Mutations in an antibody Fv against Mini-ribonuclease 3 from Abyssicoccus albus

The target is Mini-ribonuclease 3 from Abyssicoccus albus, possibly one domain of it: MNEYNILTLAFMGDSVYDLYVRHHVIKSLKAKPNALQREATIYVSAKSQSKTAQYLIDSNFLNEDELDIFKRGKNAKIHSKAKNASVMDYRMSTGFEAVLGSLYMSHQIERLEQIVIHSIEYVEQEVK
The starting antibody Fv, heavy chain and light chain, with each chain numbered straight through from its first residue: VH: EVKLLESGPGLVQPSQTLSLTCTVSGFSLTDYMVSWVRQPPGKGLEWIAAILRRGKKYYNSALKSRLSINRDTSKSQVFLKMNSLQTEDTAIYFCTRVDEGGLPGYWGPGTMVTVSS VL: DIQMTQSPPSLSASLGDKVTITCQASQDIHKFLAWYQQKPGKAPRQLIRYVNKLELGTPSRFSGSGSGRDFSFSISNVASEDIASYYCLQNLRLYTFGAGTKLEIK
The structures and the effects described here are all computed, not measured: each effect comes from comparing how a structure prediction model rates the interface with and without the change.

The first design carries the light-chain mutation L92N. L92 sits in CDR-L3, where its side chain rests against E121 of the target. The L92N variant's engagement with the target likely fades, so the starting antibody remains the baseline. The new asparagine hydrogen-bonds to E121 and still lies against it, and light-chain H30 also gains a hydrogen bond there. In exchange, light-chain R93 loses its contact with target Q125, and heavy-chain G102 loses its backbone hydrogen bond with N60. Leucine's apolar bulk is probably worth more here than the added polar contact.

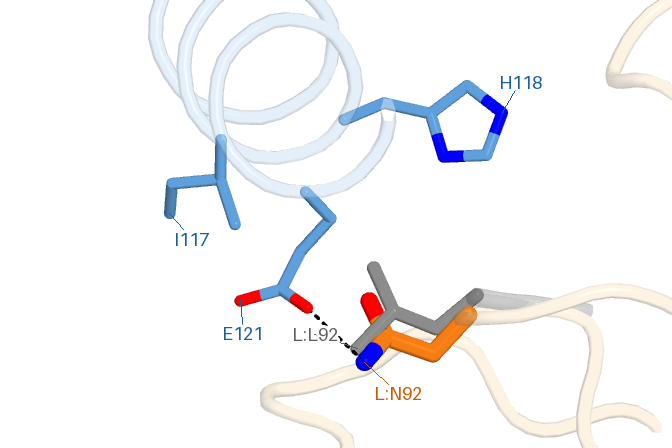
Light-chain L92N, with the old leucine in gray, the new asparagine in orange, and target residues I117, H118 and E121 in blue. Dashes in these pictures mark polar contacts in a single prediction; some don't hold up in repeat predictions, and the text doesn't count them.

The heavy-chain mutation L52H is in CDR-H2. In the baseline, L52 lies against Y55 and D58 of the target. Relative to the baseline, L52H is predicted to bind worse, and L52 is kept. The histidine still touches D58 but no longer reaches Y55. Its neighbors shift too: heavy-chain R53 loses its backbone hydrogen bond with D58, and heavy-chain Y58 comes away from Y55. A likely reason is that histidine, being more polar than leucine, is a poorer partner for the tyrosine.

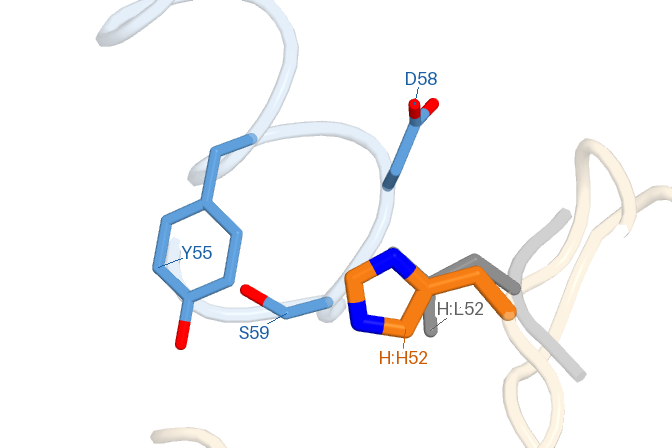
Heavy-chain L52H, drawn with target residues Y55, D58 and S59.

The next design joins two chains: heavy-chain G101S + light-chain R93T. G101, in CDR-H3, makes backbone hydrogen bonds with N60 and F61 of the target. R93, in CDR-L3, forms a salt bridge with E121 and also rests on Q125. In this variant, the binder's hold on the target is predicted to be weaker, and neither mutation is carried forward. S101 sits near the target without a firm contact, and G102 beside it loses its bond with N60. T93 keeps Q125 and hydrogen-bonds to E121, but it has no charge with which to form a salt bridge. That loss may contribute, though the pair can't be separated.

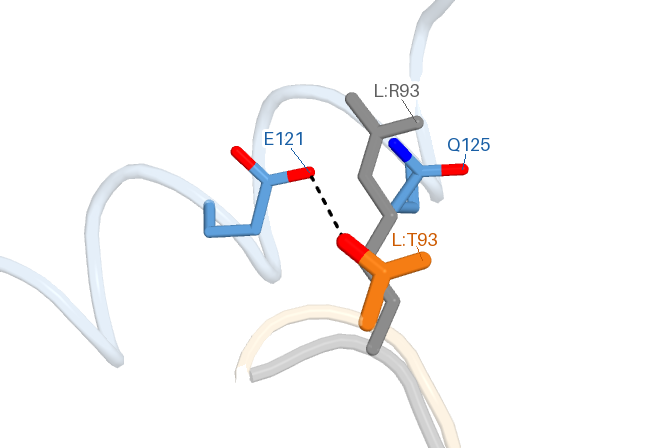
Light-chain R93T, drawn with target residues E121 and Q125.

Light-chain L92D returns to the CDR-L3 leucine that lies against E121. If we introduce L92D, what we will see, according to the prediction, is much looser binding, so L92 stays. The model can't place the aspartate reliably, so its contacts are unknown. The likely problem is charge: an acidic side chain has been put where the target already presents an acidic one, and the two should repel.

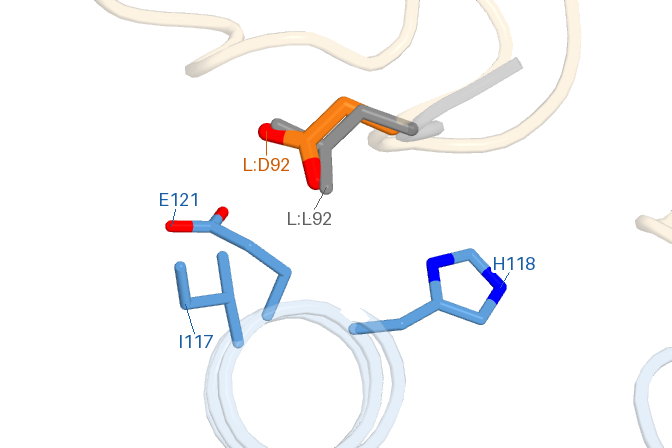
Light-chain L92D, drawn with target residues I117, H118 and E121.

Heavy-chain G101Y puts a large aromatic side chain at the CDR-H3 glycine whose backbone bonds with N60 and F61. What G101Y is predicted to do to binding is leave it about as it is, and the baseline keeps its glycine. The tyrosine comes close to N60 and F61 without settling firmly on either, and the backbone bonds are gone. Meanwhile, heavy-chain R53 and V98 both gain contact with N60. These gains may roughly offset the losses.

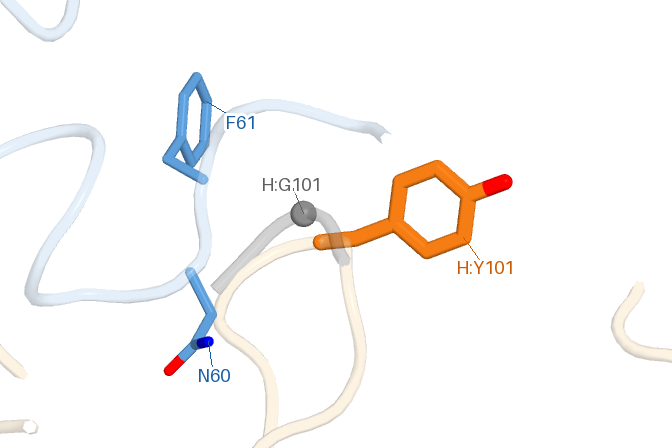
Heavy-chain G101Y, drawn with target residues N60 and F61.

Two light-chain mutations come together in F32P + N91Y. F32, in CDR-L1, spreads over F61, Q114, I117 and H118 of the target, while N91, in CDR-L3, only comes near H118. This variant's engagement with the target likely fades, and the baseline is unchanged. P32 makes no lasting contact with the target, and Y91 merely approaches Q114 and H118. Losing the aromatic ring at position 32 is the more obvious cost, although N91Y was not tested apart from it.

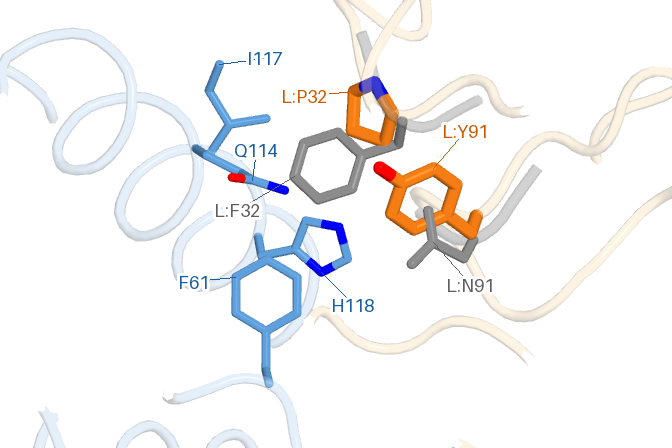
Light-chain F32P and N91Y, drawn with target residues F61, Q114, I117 and H118.

Heavy-chain E100N + P104L changes two CDR-H3 residues. E100 rests against N63 of the target, and P104 has no lasting contact with it. Relative to the baseline, the pair is predicted to bind better, so both mutations are carried forward and this design becomes the new baseline. The contacts don't explain the gain well. N100 only comes near N60, F61 and N63, and L104 touches nothing on the target. The one addition is heavy-chain V98, which now lies against N60. Which mutation matters, or whether both do, remains open.

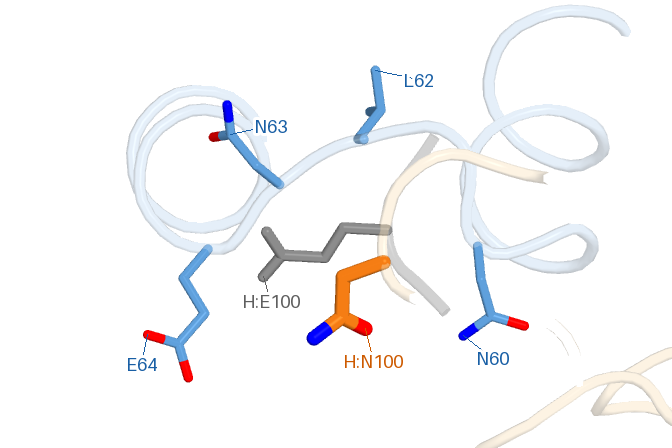
Heavy-chain E100N, drawn with target residues N60, L62, N63 and E64.

On this baseline, heavy-chain L52H is tried again, now with D99F. L52 here touches Y55, D58 and S59 of the target, and D99, in CDR-H3, sits close to N60 without a firm contact. In the L52H + D99F variant, the binder's hold on the target is predicted to be weaker, and the baseline stands. H52 retains all three contacts and F99 adds none, but heavy-chain Y58 loses its contacts with Y55 and E126. The result agrees with the earlier loss from L52H alone, while the share due to D99F is unknown.

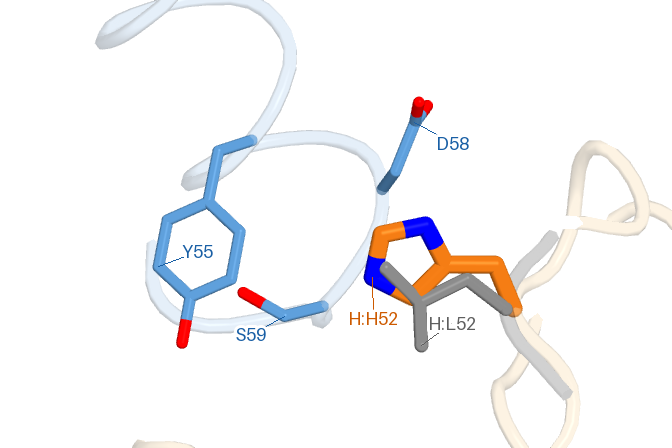
Heavy-chain L52H, drawn with target residues Y55, D58 and S59.

Light-chain R93H alters the CDR-L3 arginine, which in the current baseline lies against E121 and Q125 of the target. If we introduce R93H, what we will see is a predicted binding that holds about steady, and R93 is kept. The histidine stays against Q125 but gives up the contact with E121. Elsewhere, heavy-chain Y58 gains a hydrogen bond to E126, which may compensate.

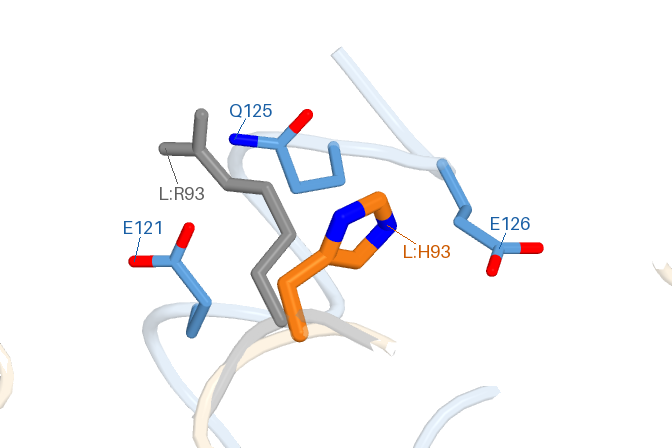
Light-chain R93H, drawn with target residues E121, Q125 and E126.

Heavy-chain R53H + G101R changes two loops at once. R53, in CDR-H2, touches I57, D58 and N60 of the target and makes a backbone hydrogen bond with D58. G101 makes its backbone bond with N60. What this pair does to binding is predicted to be a severe weakening, so neither mutation is kept. Neither new side chain can be placed with confidence, so the contacts don't show the cause. A long, charged side chain at 101 may fit badly, but the loss of R53 could matter just as much.

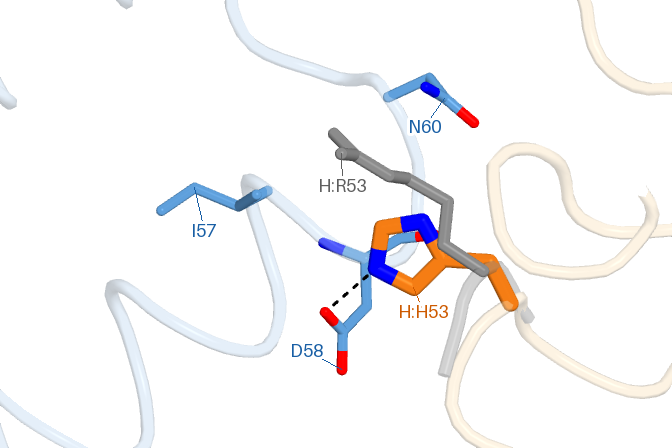
Heavy-chain R53H, drawn with target residues I57, D58 and N60.

Heavy-chain V98N is in CDR-H3, where the valine of the current baseline lies against N60 of the target. The V98N variant's engagement with the target likely intensifies, and N98 joins the baseline. The asparagine keeps the contact with N60, and its side chain adds a hydrogen bond to the backbone of S59. Heavy-chain R54 loses a salt bridge with D58, yet the predicted balance is still favorable. The probable reason is that asparagine's polar side chain can hydrogen-bond, while valine's cannot.

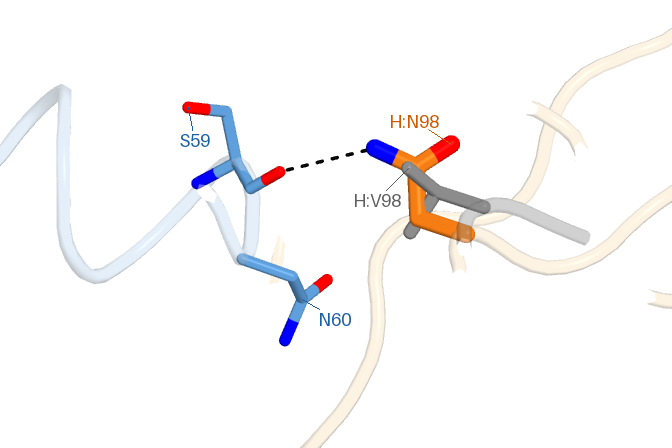
Heavy-chain V98N, drawn with target residues S59 and N60.

Light-chain F32Y + L92W enlarges two side chains. F32 covers F61, Q114, I117 and H118 of the target, and L92 rests on E121. Relative to the baseline, this pair is predicted to bind far worse, and both original residues stay. Y32 gains a hydrogen bond to the backbone of Q114 but loses I117, which W92 now touches along with E121. Light-chain R93 no longer lies against E121, while heavy-chain R53 gains a salt bridge with D58. These exchanges don't account for so large a drop. The extra bulk may strain the fit, but the pair doesn't show which mutation is to blame.

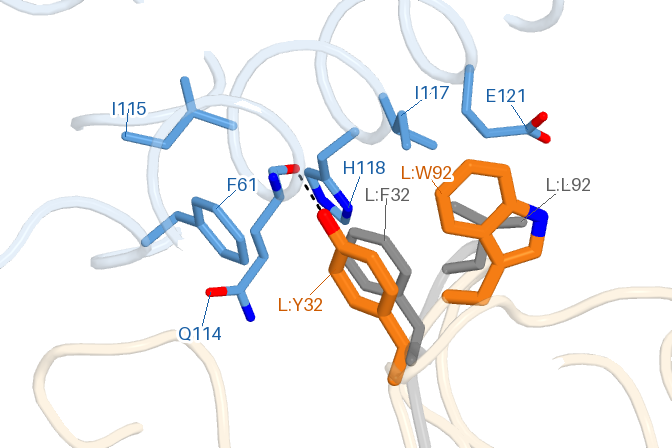
Light-chain F32Y and L92W, drawn with target residues F61, Q114, I115, I117, H118 and E121.

Heavy-chain L52A + light-chain K31Q trims the CDR-H2 leucine that touches Y55, D58 and S59, and replaces a CDR-L1 lysine that sits near E110 of the target. In this variant, the binder's hold on the target is predicted to be weaker, and the baseline is kept. A52 reaches only D58, and heavy-chain R53 loses its backbone bond there. Q31 does gain contact and a hydrogen bond with Q114, but light-chain Y50 comes away from E110. Alanine is probably too small to fill leucine's place, though K31Q may also play a part.

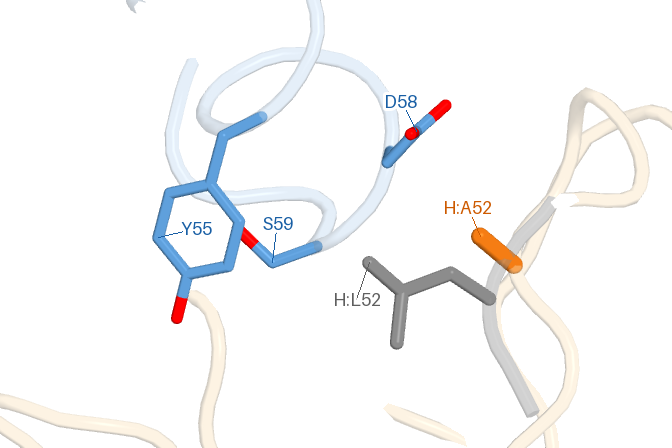
Heavy-chain L52A, drawn with target residues Y55, D58 and S59.

Heavy-chain L52K puts a long, positively charged side chain at the same position, facing Y55, D58 and S59. If we introduce L52K, what we will see is, by prediction, much looser binding, so the leucine remains. K52 still touches D58 and S59 but not Y55, and heavy-chain Y58 leaves Y55 as well. Heavy-chain R53 exchanges its backbone bond with D58 for a side-chain bond to the backbone of I57. Even with acidic D58 close by, a charged side chain is probably a poor substitute for an apolar one.

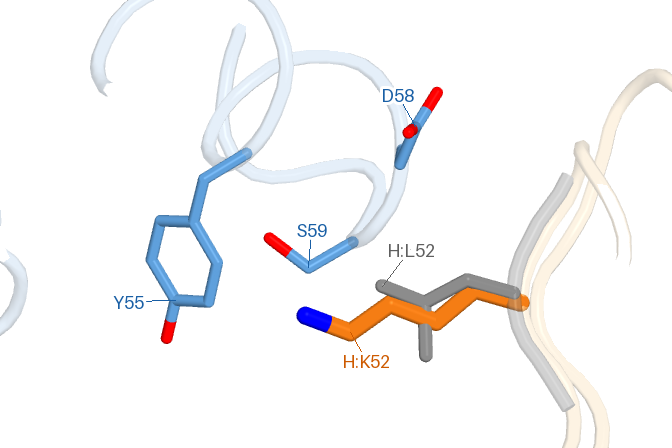
Heavy-chain L52K, drawn with target residues Y55, D58 and S59.

Heavy-chain R54Q is also in CDR-H2. R54 hydrogen-bonds to Q54 of the target and lies against both Q54 and D58. What R54Q does to binding is, by prediction, leave it about as it is, and R54 is retained. The new glutamine keeps D58 but loses the target's Q54, which suggests that this contact contributes little.

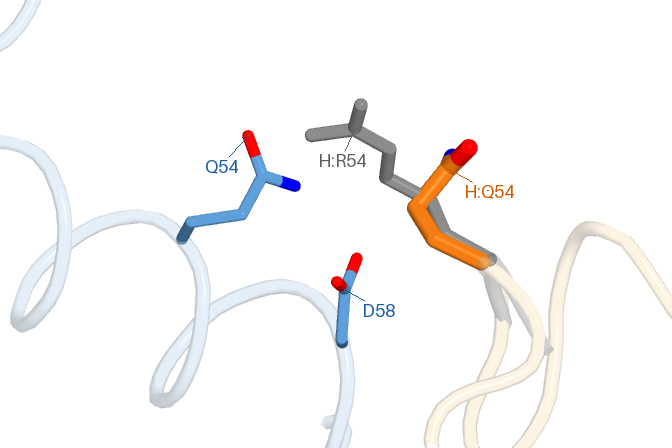
Heavy-chain R54Q, drawn with target residues Q54 and D58.

Light-chain K53R changes the CDR-L2 lysine that forms a salt bridge with E110 of the target. The K53R variant's engagement with the target likely remains steady, and K53 stays. The arginine forms the same salt bridge, as expected when one positive charge replaces another.

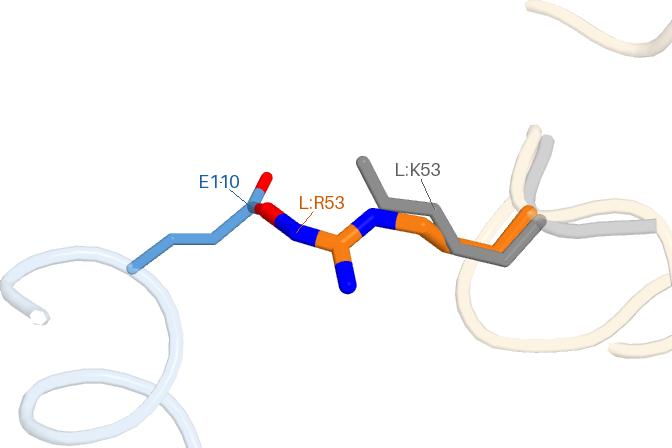
Light-chain K53R, drawn with target residue E110.

The best design overall is therefore the starting antibody with three heavy-chain mutations, E100N + P104L + V98N, and it is predicted to bind far better than the start: VH: EVKLLESGPGLVQPSQTLSLTCTVSGFSLTDYMVSWVRQPPGKGLEWIAAILRRGKKYYNSALKSRLSINRDTSKSQVFLKMNSLQTEDTAIYFCTRNDNGGLLGYWGPGTMVTVSS VL: DIQMTQSPPSLSASLGDKVTITCQASQDIHKFLAWYQQKPGKAPRQLIRYVNKLELGTPSRFSGSGSGRDFSFSISNVASEDIASYYCLQNLRLYTFGAGTKLEIK

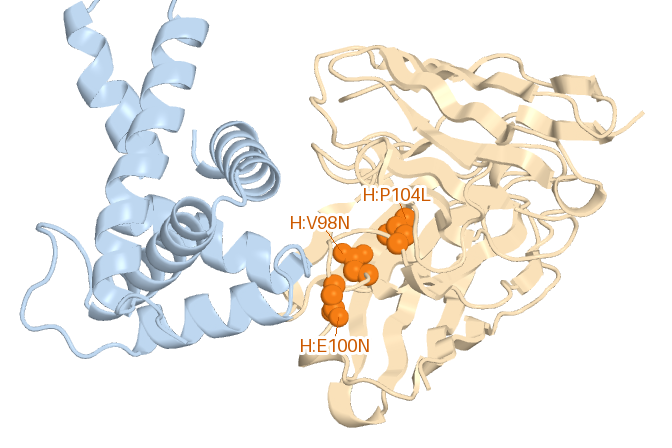
The whole final complex, with the target in pale blue, the binder in pale orange, and the side chains that differ from the start as orange spheres.

For this target, the predictions favor an apolar side chain of leucine's size at heavy-chain 52, against Y55, D58 and S59. Histidine and lysine each lose there on their own, and alanine loses in a pair. Light-chain 92, beside E121, also favors leucine: asparagine is worse and aspartate much worse, while tryptophan has failed only alongside F32Y. Light-chain F32 looks valuable for its broad contact with F61, Q114, I117 and H118, although both of its replacements were tested in pairs.

Around S59 and N60, the predictions favor a small polar side chain at heavy-chain 98, where asparagine can hydrogen-bond. E100N + P104L is worth keeping as a pair, since its benefit can't be assigned to either mutation. Heavy-chain G101 is a reasonable default: tyrosine is tolerated, while serine and arginine appear only in losing pairs.

The target's acidic residues E110, E121 and E126 suit positive partners, seen in the salt bridges from light-chain K53, light-chain R93 and heavy-chain K56. K53 can be arginine, R93 tolerates histidine, and K56 is untested. Heavy-chain R54 tolerates glutamine. What the predictions most clearly advise against is a negative charge at light-chain 92, facing E121, and a polar or charged replacement for heavy-chain L52.